# Designing a nanobody against a CoA-binding domain protein

The target is a CoA-binding domain-containing protein from the TACK group.

Target sequence: MVEVGKVAEDLRPFFEPSSIAVVGASRHVNKAGHVIFKNLAENKRKGLLRAELYPVNPKAKSILGFDCYPSLRRVPGPVELVVIVVPARLVPEIMRDAARKEARAIIIISPGFSEVGNHELEAAVVRIGRDAGMRILGPNCVGVFDP

Starting nanobody, numbered sequentially along the chain: QVQLVESGGGLVQAGDSLRLSCAASGRTSSLYAMAWFRQAPGKEREFVAAINRSGDSTYYADSVRGRFTISKDNAKNTVNLRMNSLKSEDTAIYYCAAGIIDFPFLRGALYFFNYWGQGTQVTVSS

The predicted pose of the binder on its target:
Amino acid sequence: MVEVGKVAEDLRPFFEPSSIAVVGASRHVNKAGHVIFKNLAENKRKGLLRAELYPVNPKAKSILGFDCYPSLRRVPGPVELVVIVVPARLVPEIMRDAARKEARAIIIISPGFSEVGNHELEAAVVRIGRDAGMRILGPNCVGVFDP
Amino acid sequence: QVQLVESGGGLVQAGDSLRLSCAASGRTSSLYAMAWFRQAPGKEREFVAAINRSGDSTYYADSVRGRFTISKDNAKNTVNLRMNSLKSEDTAIYYCAAGIIDFPFLRGALYFFNYWGQGTQVTVSS
């Protein structure tokens, strides 16, 4: 738990990122990656999000009018916040790519960590983030998605 | 698929209280967080208060802590903001927002809220 106001500047990439990549964004309406990316895209069109917004998915060339990149490494320019919605087993690899991109903040939406007994995978993800100086939220951010 | 309608705004004097309400309709079962944001003329929209689905976890911006209270009325599917000890700097359009993800830490991050009301004006004269 981070105290509000005392560390607000260190956590600014979560609230006011300059750039966001959504790894696992999807065109398929019943996928979490679609719901997450659509929300961000709509808020950007409304002027409530000013960040550069990059969907990442190897199986798509565009998502909701945004150019889609096959990997985080292929995103042009810096990425300050990475939102991860891929299967849990793939998250450590994405975290390493985020570190190479010098991301400052990670949000893990993906389930499949300590809540299902995968404490070692969760510990690995936390260790990668700590070693690279990246702040992490998740991985137990779970909602019911009903498109 | 979710509609949010705010009410209760108005013109009041410094020191007064107001109660804002936000009625949610549609597919409200998918909502995990609700919040109030506000936007003063010429300023960015800023976080005020948030409440989780069950109503037992609340979060406030420092500028309103101790003066404002967010609550839910589960019977009416509404979220309320009681604003006490109003100051002229509280003058703003107040927006209700709802999200399909509850990250307590991110309740102040407006880009995670995908449903927004049209807003209700609160004007505090001194």

Nothing here was tested in an assay; all structures and effects on binding are model predictions.

## 1. What does Y111->F + F112->L do in the nanobody's CDR3?

Result: The variant scores far below the starting design, which remains the current lead. Binder Y111 hydrogen-bonded to the backbone of target F14 amid hydrophobic side chains, while F112 touched target I107. Phenylalanine lacks tyrosine's hydroxyl and leucine lacks a ring, but with no reliable pose, neither can be singled out.

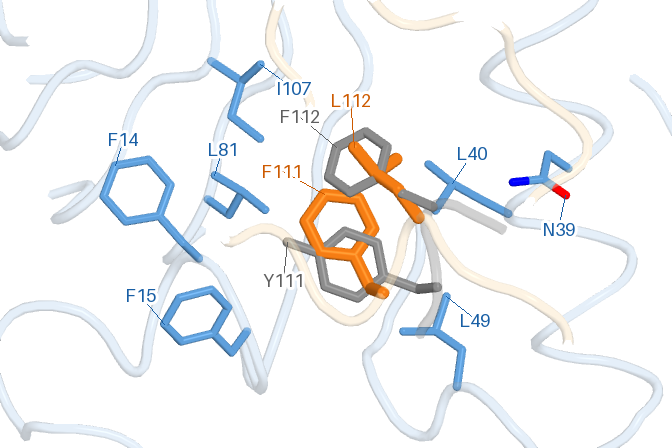
Y111->F + F112->L near target F14, L40 and I107, with old side chains gray, new ones orange and target residues blue. In every panel, a dashed line is a polar contact in that particular model; the description keeps to bonds found in a majority of the models.

## 2. How does Y59->P + Y111->P + F113->L fare?

Result: It scores far below the current lead, and the model cannot place it confidently. Binder Y59, in CDR2, had no consistent contact, whereas the backbones of Y111 and F113 bonded to target N43. Proline removes a backbone hydrogen-bond donor and restricts loop shape, which may contribute.

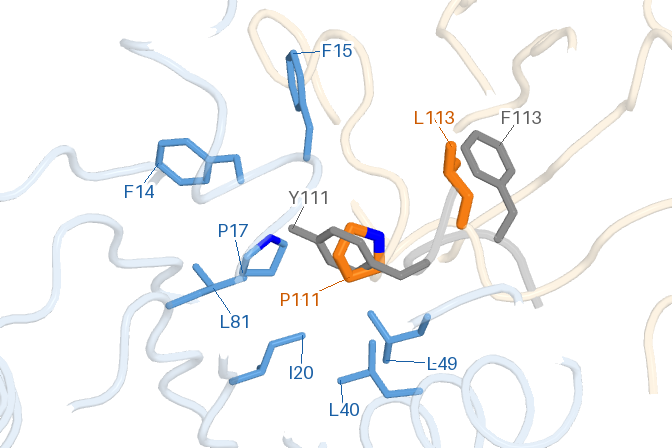
Y111->P + F113->L near target F14, P17 and L40.

## 3. What follows from I100->L + Y111->V in CDR3?

Result: This pair scores far below the current lead, without a dependable pose. Binder I100 lay against target V35 and F145, and leucine preserves its size. Valine is much shorter than tyrosine, making position 111 the likelier cause.

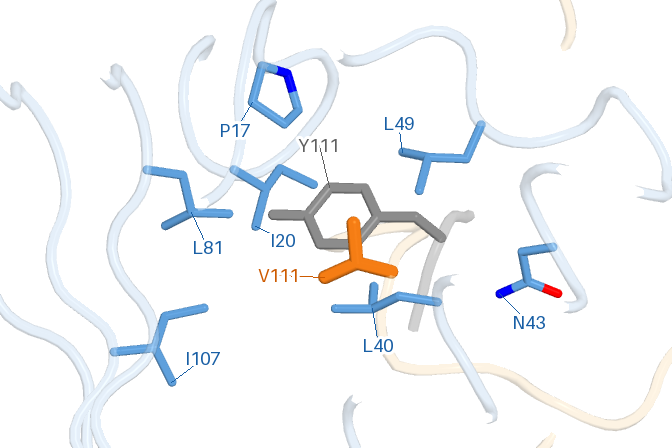
Y111->V near target P17, L40 and L49.

## 4. What about D102->W + F103->K + N114->P in CDR3?

Result: The variant scores below the current lead, and its placement is uncertain. Binder D102 only grazed target C141, F103 rested against target I107, I109 and L137, and N114 bonded through its backbone to target N39. Added bulk, a charge on a hydrophobic surface or a stiffened backbone could each be responsible.

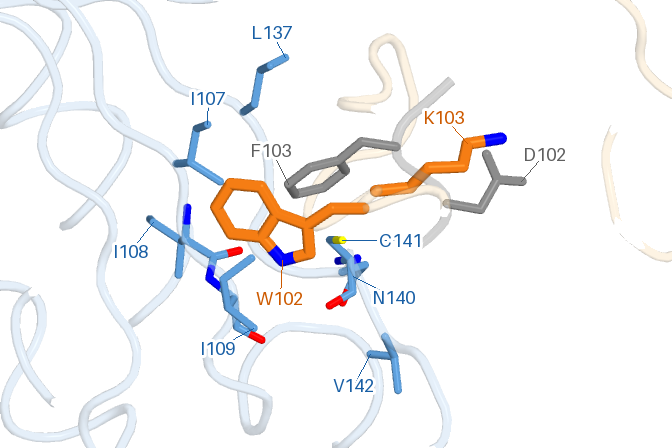
F103->K + D102->W, laid onto the earlier pose, near target I107, L137 and C141.

## 5. How does F105->D + R107->Y compare?

Result: It scores above the current lead and replaces it. Binder F105 touched target L11, F14, F15 and L137; aspartate keeps only L137. Neither arginine nor tyrosine at binder position 107 makes a lasting contact, so the contacts do not explain the gain from these CDR3 replacements.

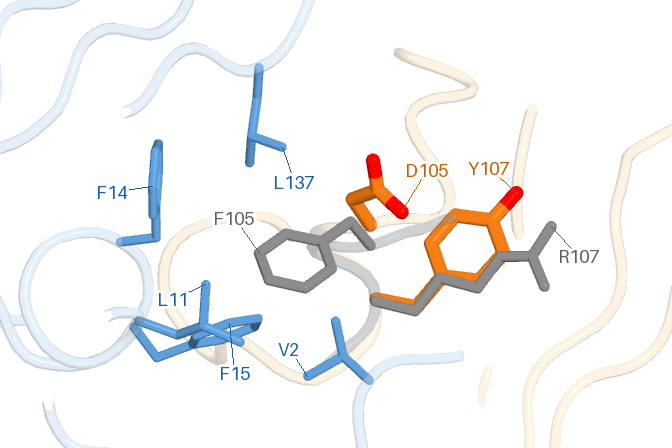
F105->D + R107->Y near target L11, F14, F15 and L137.

## 6. What happens with F103->E + D105->Y + F113->Y?

Result: The variant scores about level with the current lead, which stays. Binder E103 retains only target L137 from phenylalanine's contacts, while Y105 reaches beyond it to target M1 and L11. Binder Y113 no longer bonds to target N43. Gains and losses may cancel.

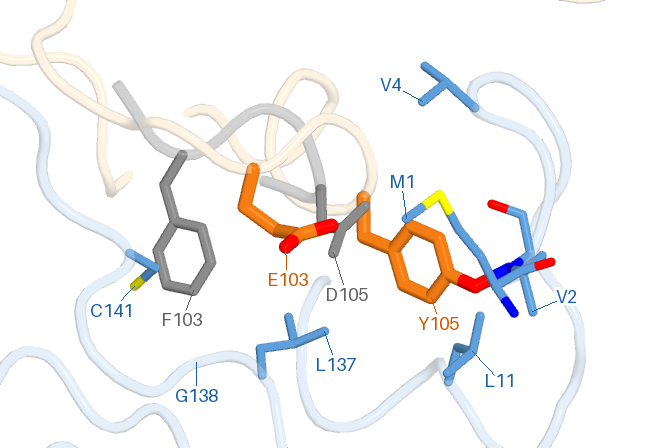
D105->Y + F103->E near target M1, L11 and L137.

## 7. What comes of Y32->F + D102->I?

Result: This scores below the current lead. In CDR1, the binder's ring at 32 shifts from target V142 and G143 to G143, V144 and F145. Binder I102 keeps aspartate's backbone bond to target V142. Both replacements remove polar groups, but the contacts reveal no clear cause.

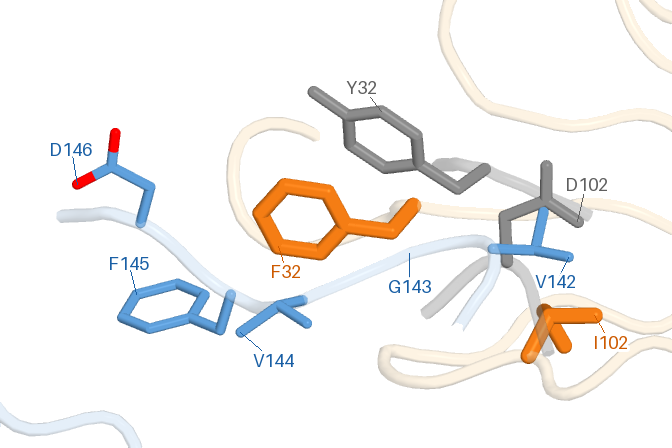
Y32->F + D102->I near target V142, G143 and F145.

## 8. What does A109->I do on its own?

Result: It scores far above the current lead and is carried forward. Like alanine, binder I109 touches target F15, but its larger, branched side chain probably fits that aromatic surface more fully. Nearby in CDR3, Y111 gains target I20 and F112 gains target L40 and I107, suggesting a better-seated loop.

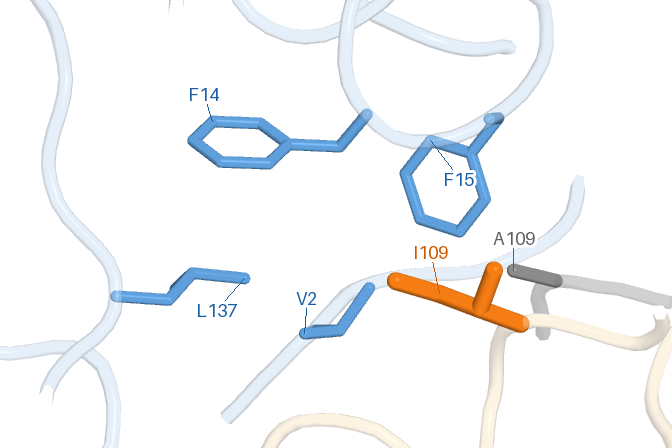
A109->I near target F14, F15 and L137.

## 9. Where does D105->Y + F113->Y + N114->A land?

Result: Scoring above the current lead, it takes over. Binder D105 merely touched target L137; tyrosine also hydrogen-bonds to the backbone of target I108 and G138. Binder Y113 keeps the backbone bond to target N43, and framework W116 gains a bond to N43, while A114 gives up bonds to target N39 and K46. Tyrosine's reach at 105 plausibly helps, though it is not isolated.

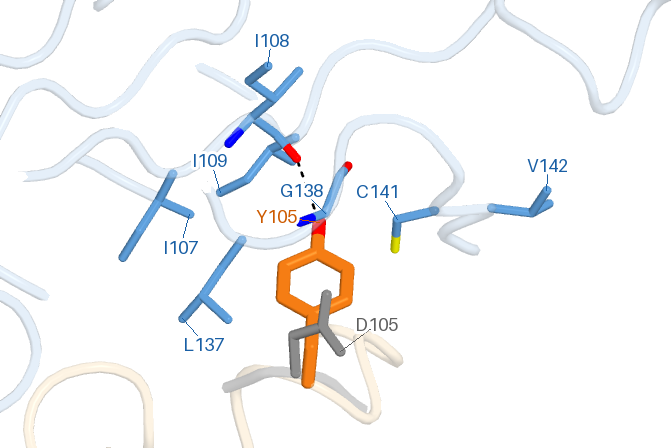
D105->Y near target I108, L137 and G138.

## 10. What is the effect of I100->E + F103->E?

Result: The pair scores above the current lead and is kept. Binder position 100 loses target V35, and 103 goes from touching target I109, C141 and F145 to brushing I109. Binder F112 now reaches target I109. The acids may suit exposed positions while leaving F112 room, but no new salt bridge explains the gain.

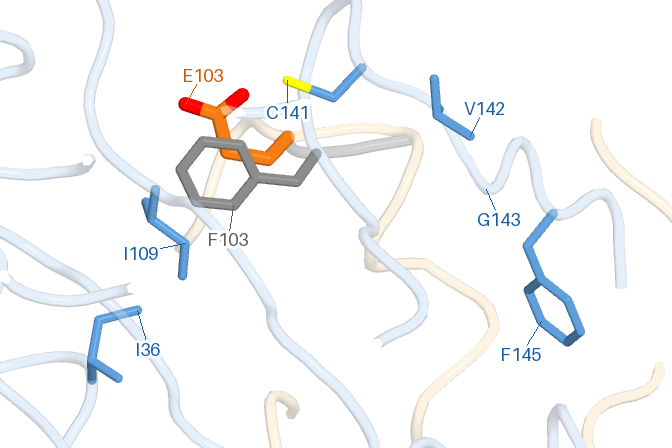
F103->E near target I109, C141 and F145.

## 11. How does Y111->L fare alone?

Result: It scores far below the current lead. Leucine keeps target P17 and the backbone bond to target N43, but loses the hydrogen bond to target F14 and the packing against F14, L40 and L49. Hydrophobicity alone apparently cannot replace tyrosine's ring and polar tip.

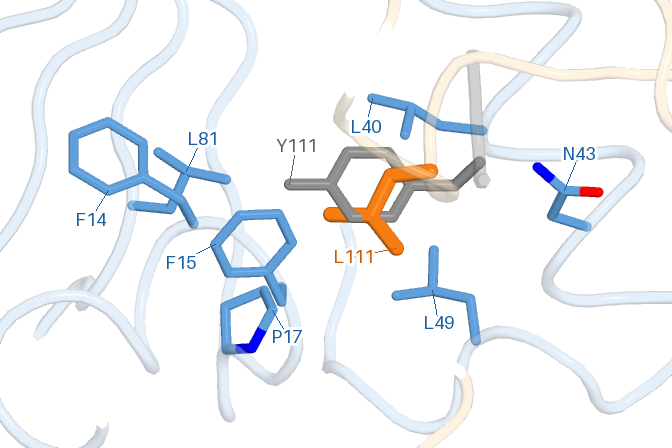
Y111->L near target F14, P17, L40 and L49.

## 12. What about I109->V + L110->F + Y111->T?

Result: The combination scores far below the current lead. Binder V109 slips off target F15, while F110 retains target L48. Of tyrosine's contacts, T111 preserves only the backbone bond to target N43. An underfilled pocket is a likely contributor.

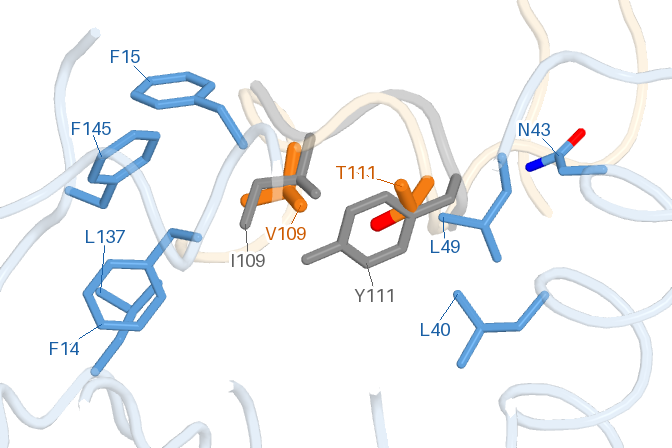
Y111->T + I109->V near target F14, F15, L40 and L49.

## 13. What does Y111->N change?

Result: This variant scores far below the current lead. Asparagine bonds to the backbone of target F15 instead of F14 and loses the ring's hydrophobic contacts. Framework E44 also approaches the like-charged target E16. A hydrogen bond without the packing seems insufficient.

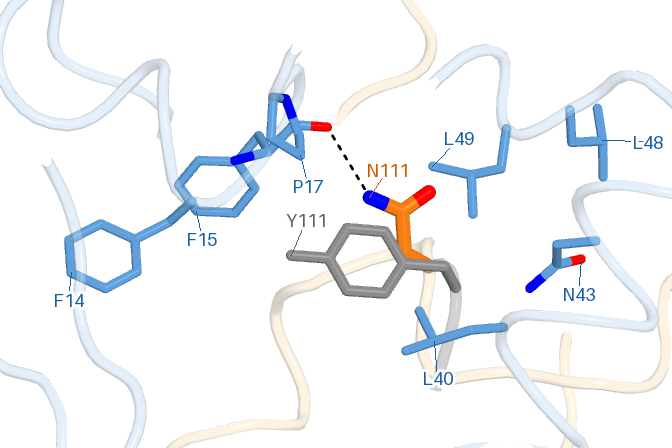
Y111->N near target F14, F15 and L40.

## 14. How does Y105->W + I109->F compare?

Result: It scores far below the current lead. Binder W105 still touches target L137, G138 and P139 but loses the bond to target I108. Binder F109 spreads from target F15 onto F14 and L137, while Y111 loses target P17 and F112 loses target I109. The larger rings may crowd the loop.

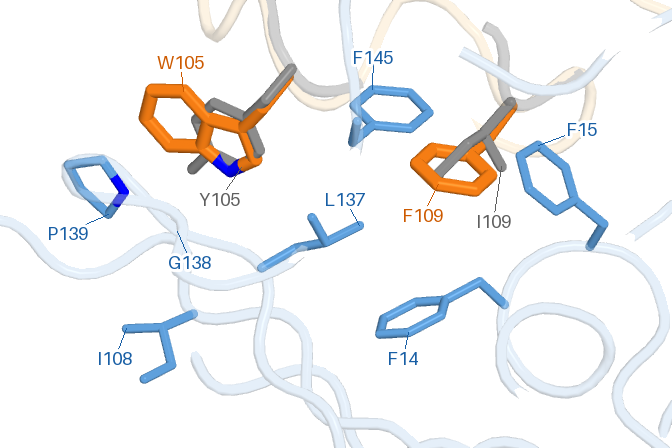
Y105->W + I109->F near target F15, I108 and L137.

## 15. What follows from L106->Y + L110->Y + A114->Y?

Result: The variant scores far below the current lead. The nanobody adopts a different pose: binder position 106 moves from target I107 and I109 to A32, V85 and P111, and binder 110 from target L48 to V142. Binder Y114 just skims target V35. The original arrangement may not accommodate these bulkier side chains together.

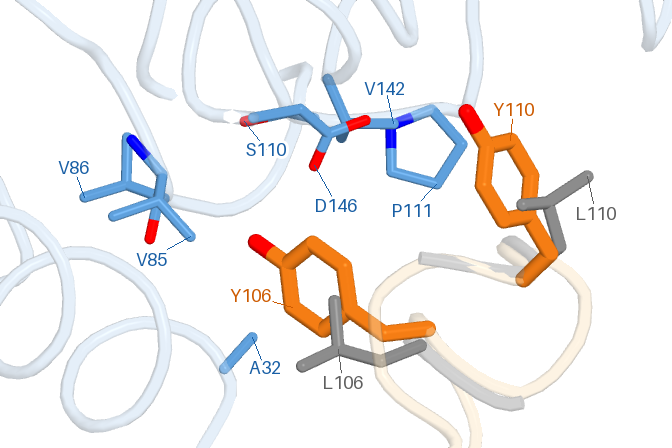
L106->Y + L110->Y, with the old binder laid onto the new pose, near target A32, V85 and V142.

## 16. What happens with L106->M + G108->E + A114->R?

Result: Together they score far below the current lead. Binder M106 keeps target I109 but loses I107, and E108, like glycine, scarcely meets the target. Binder R114 forms a salt bridge with target E42 but also approaches the positive K38. Repulsion, poorer packing or losing glycine's flexibility could outweigh that bridge.

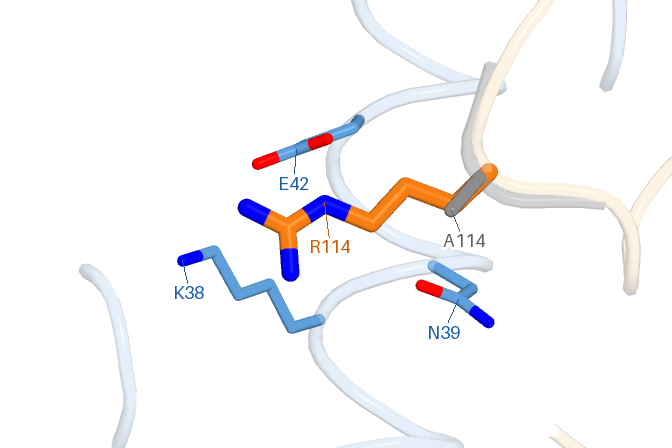
A114->R near target K38, N39 and E42.

## 17. Where does L110->M + Y111->H land?

Result: It scores below the current lead. Binder M110 loosens its hold on target L48. Histidine keeps target L49 and bonds to the backbone of target F15, but loses F14, P17 and L40. Its smaller polar ring may partly imitate tyrosine.

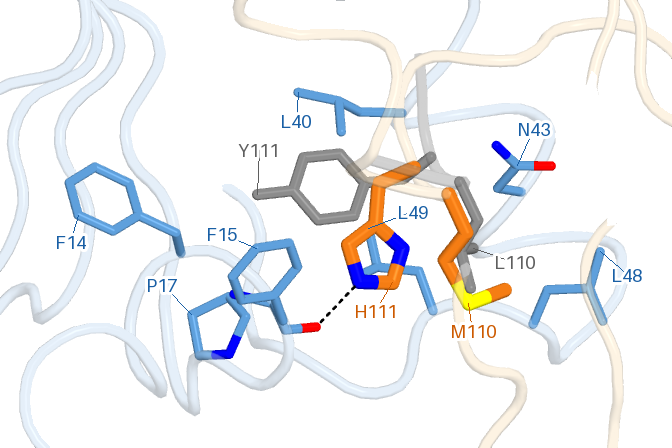
Y111->H + L110->M near target F15, L48 and L49.

## 18. What does I109->V do by itself?

Result: Valine scores below the current lead. It still touches target F15, so the contacts show no difference. Being one carbon shorter, it probably covers that surface less completely.

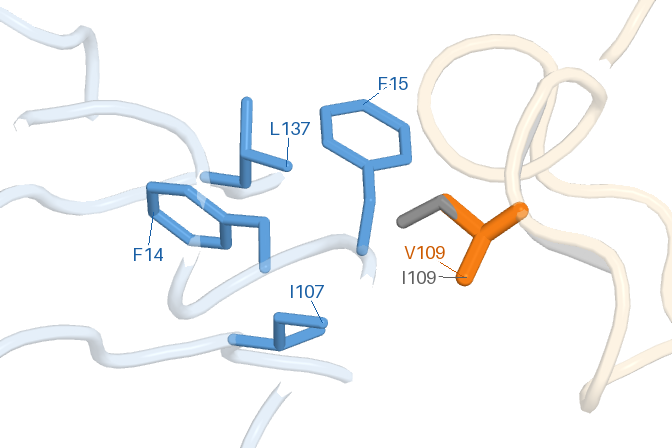
I109->V near target F14, F15 and L137.

## What does this target want from a binder?

The best design is variant 10, which scores far above the start and has a confidently predicted interface. It carries I100->E + F103->E + F105->Y + R107->Y + A109->I + F113->Y + N114->A.

Final sequence: QVQLVESGGGLVQAGDSLRLSCAASGRTSSLYAMAWFRQAPGKEREFVAAINRSGDSTYYADSVRGRFTISKDNAKNTVNLRMNSLKSEDTAIYYCAAGEIDEPYLYGILYFYAYWGQGTQVTVSS

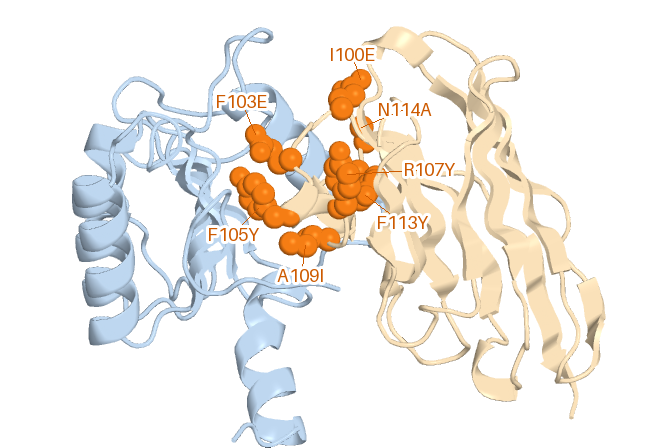
The final complex, with the target pale blue, the binder pale orange and side chains that differ from the start as orange spheres.

The predictions favor a CDR3 that lays well-fitted hydrophobic side chains across the target and hydrogen-bonds to its backbone. Binder Y111 is central, bonding to target F14 and nestling against P17, L40 and L49. At binder 109, isoleucine suits target F15 better than alanine or valine.

The modelled interface also uses binder Y105 to bond to target I108, L106 and F112 to cover target I107 and I109, and I101 to meet target I36. Binder L110 and framework R45 and W116 surround target L48. Backbone bonds from binder 111–113 engage target N39 and N43, and framework E44 pairs with target R50. Binder positions 100 and 103 accept glutamate together in this setting.

The predictions argue against replacing Y111 or shrinking binder I109. With less certainty, because the replacements came in groups, they also disfavor larger rings at binder 105 and 109, replacing the leucines at 106 and 110, and placing a positive charge beside target K38.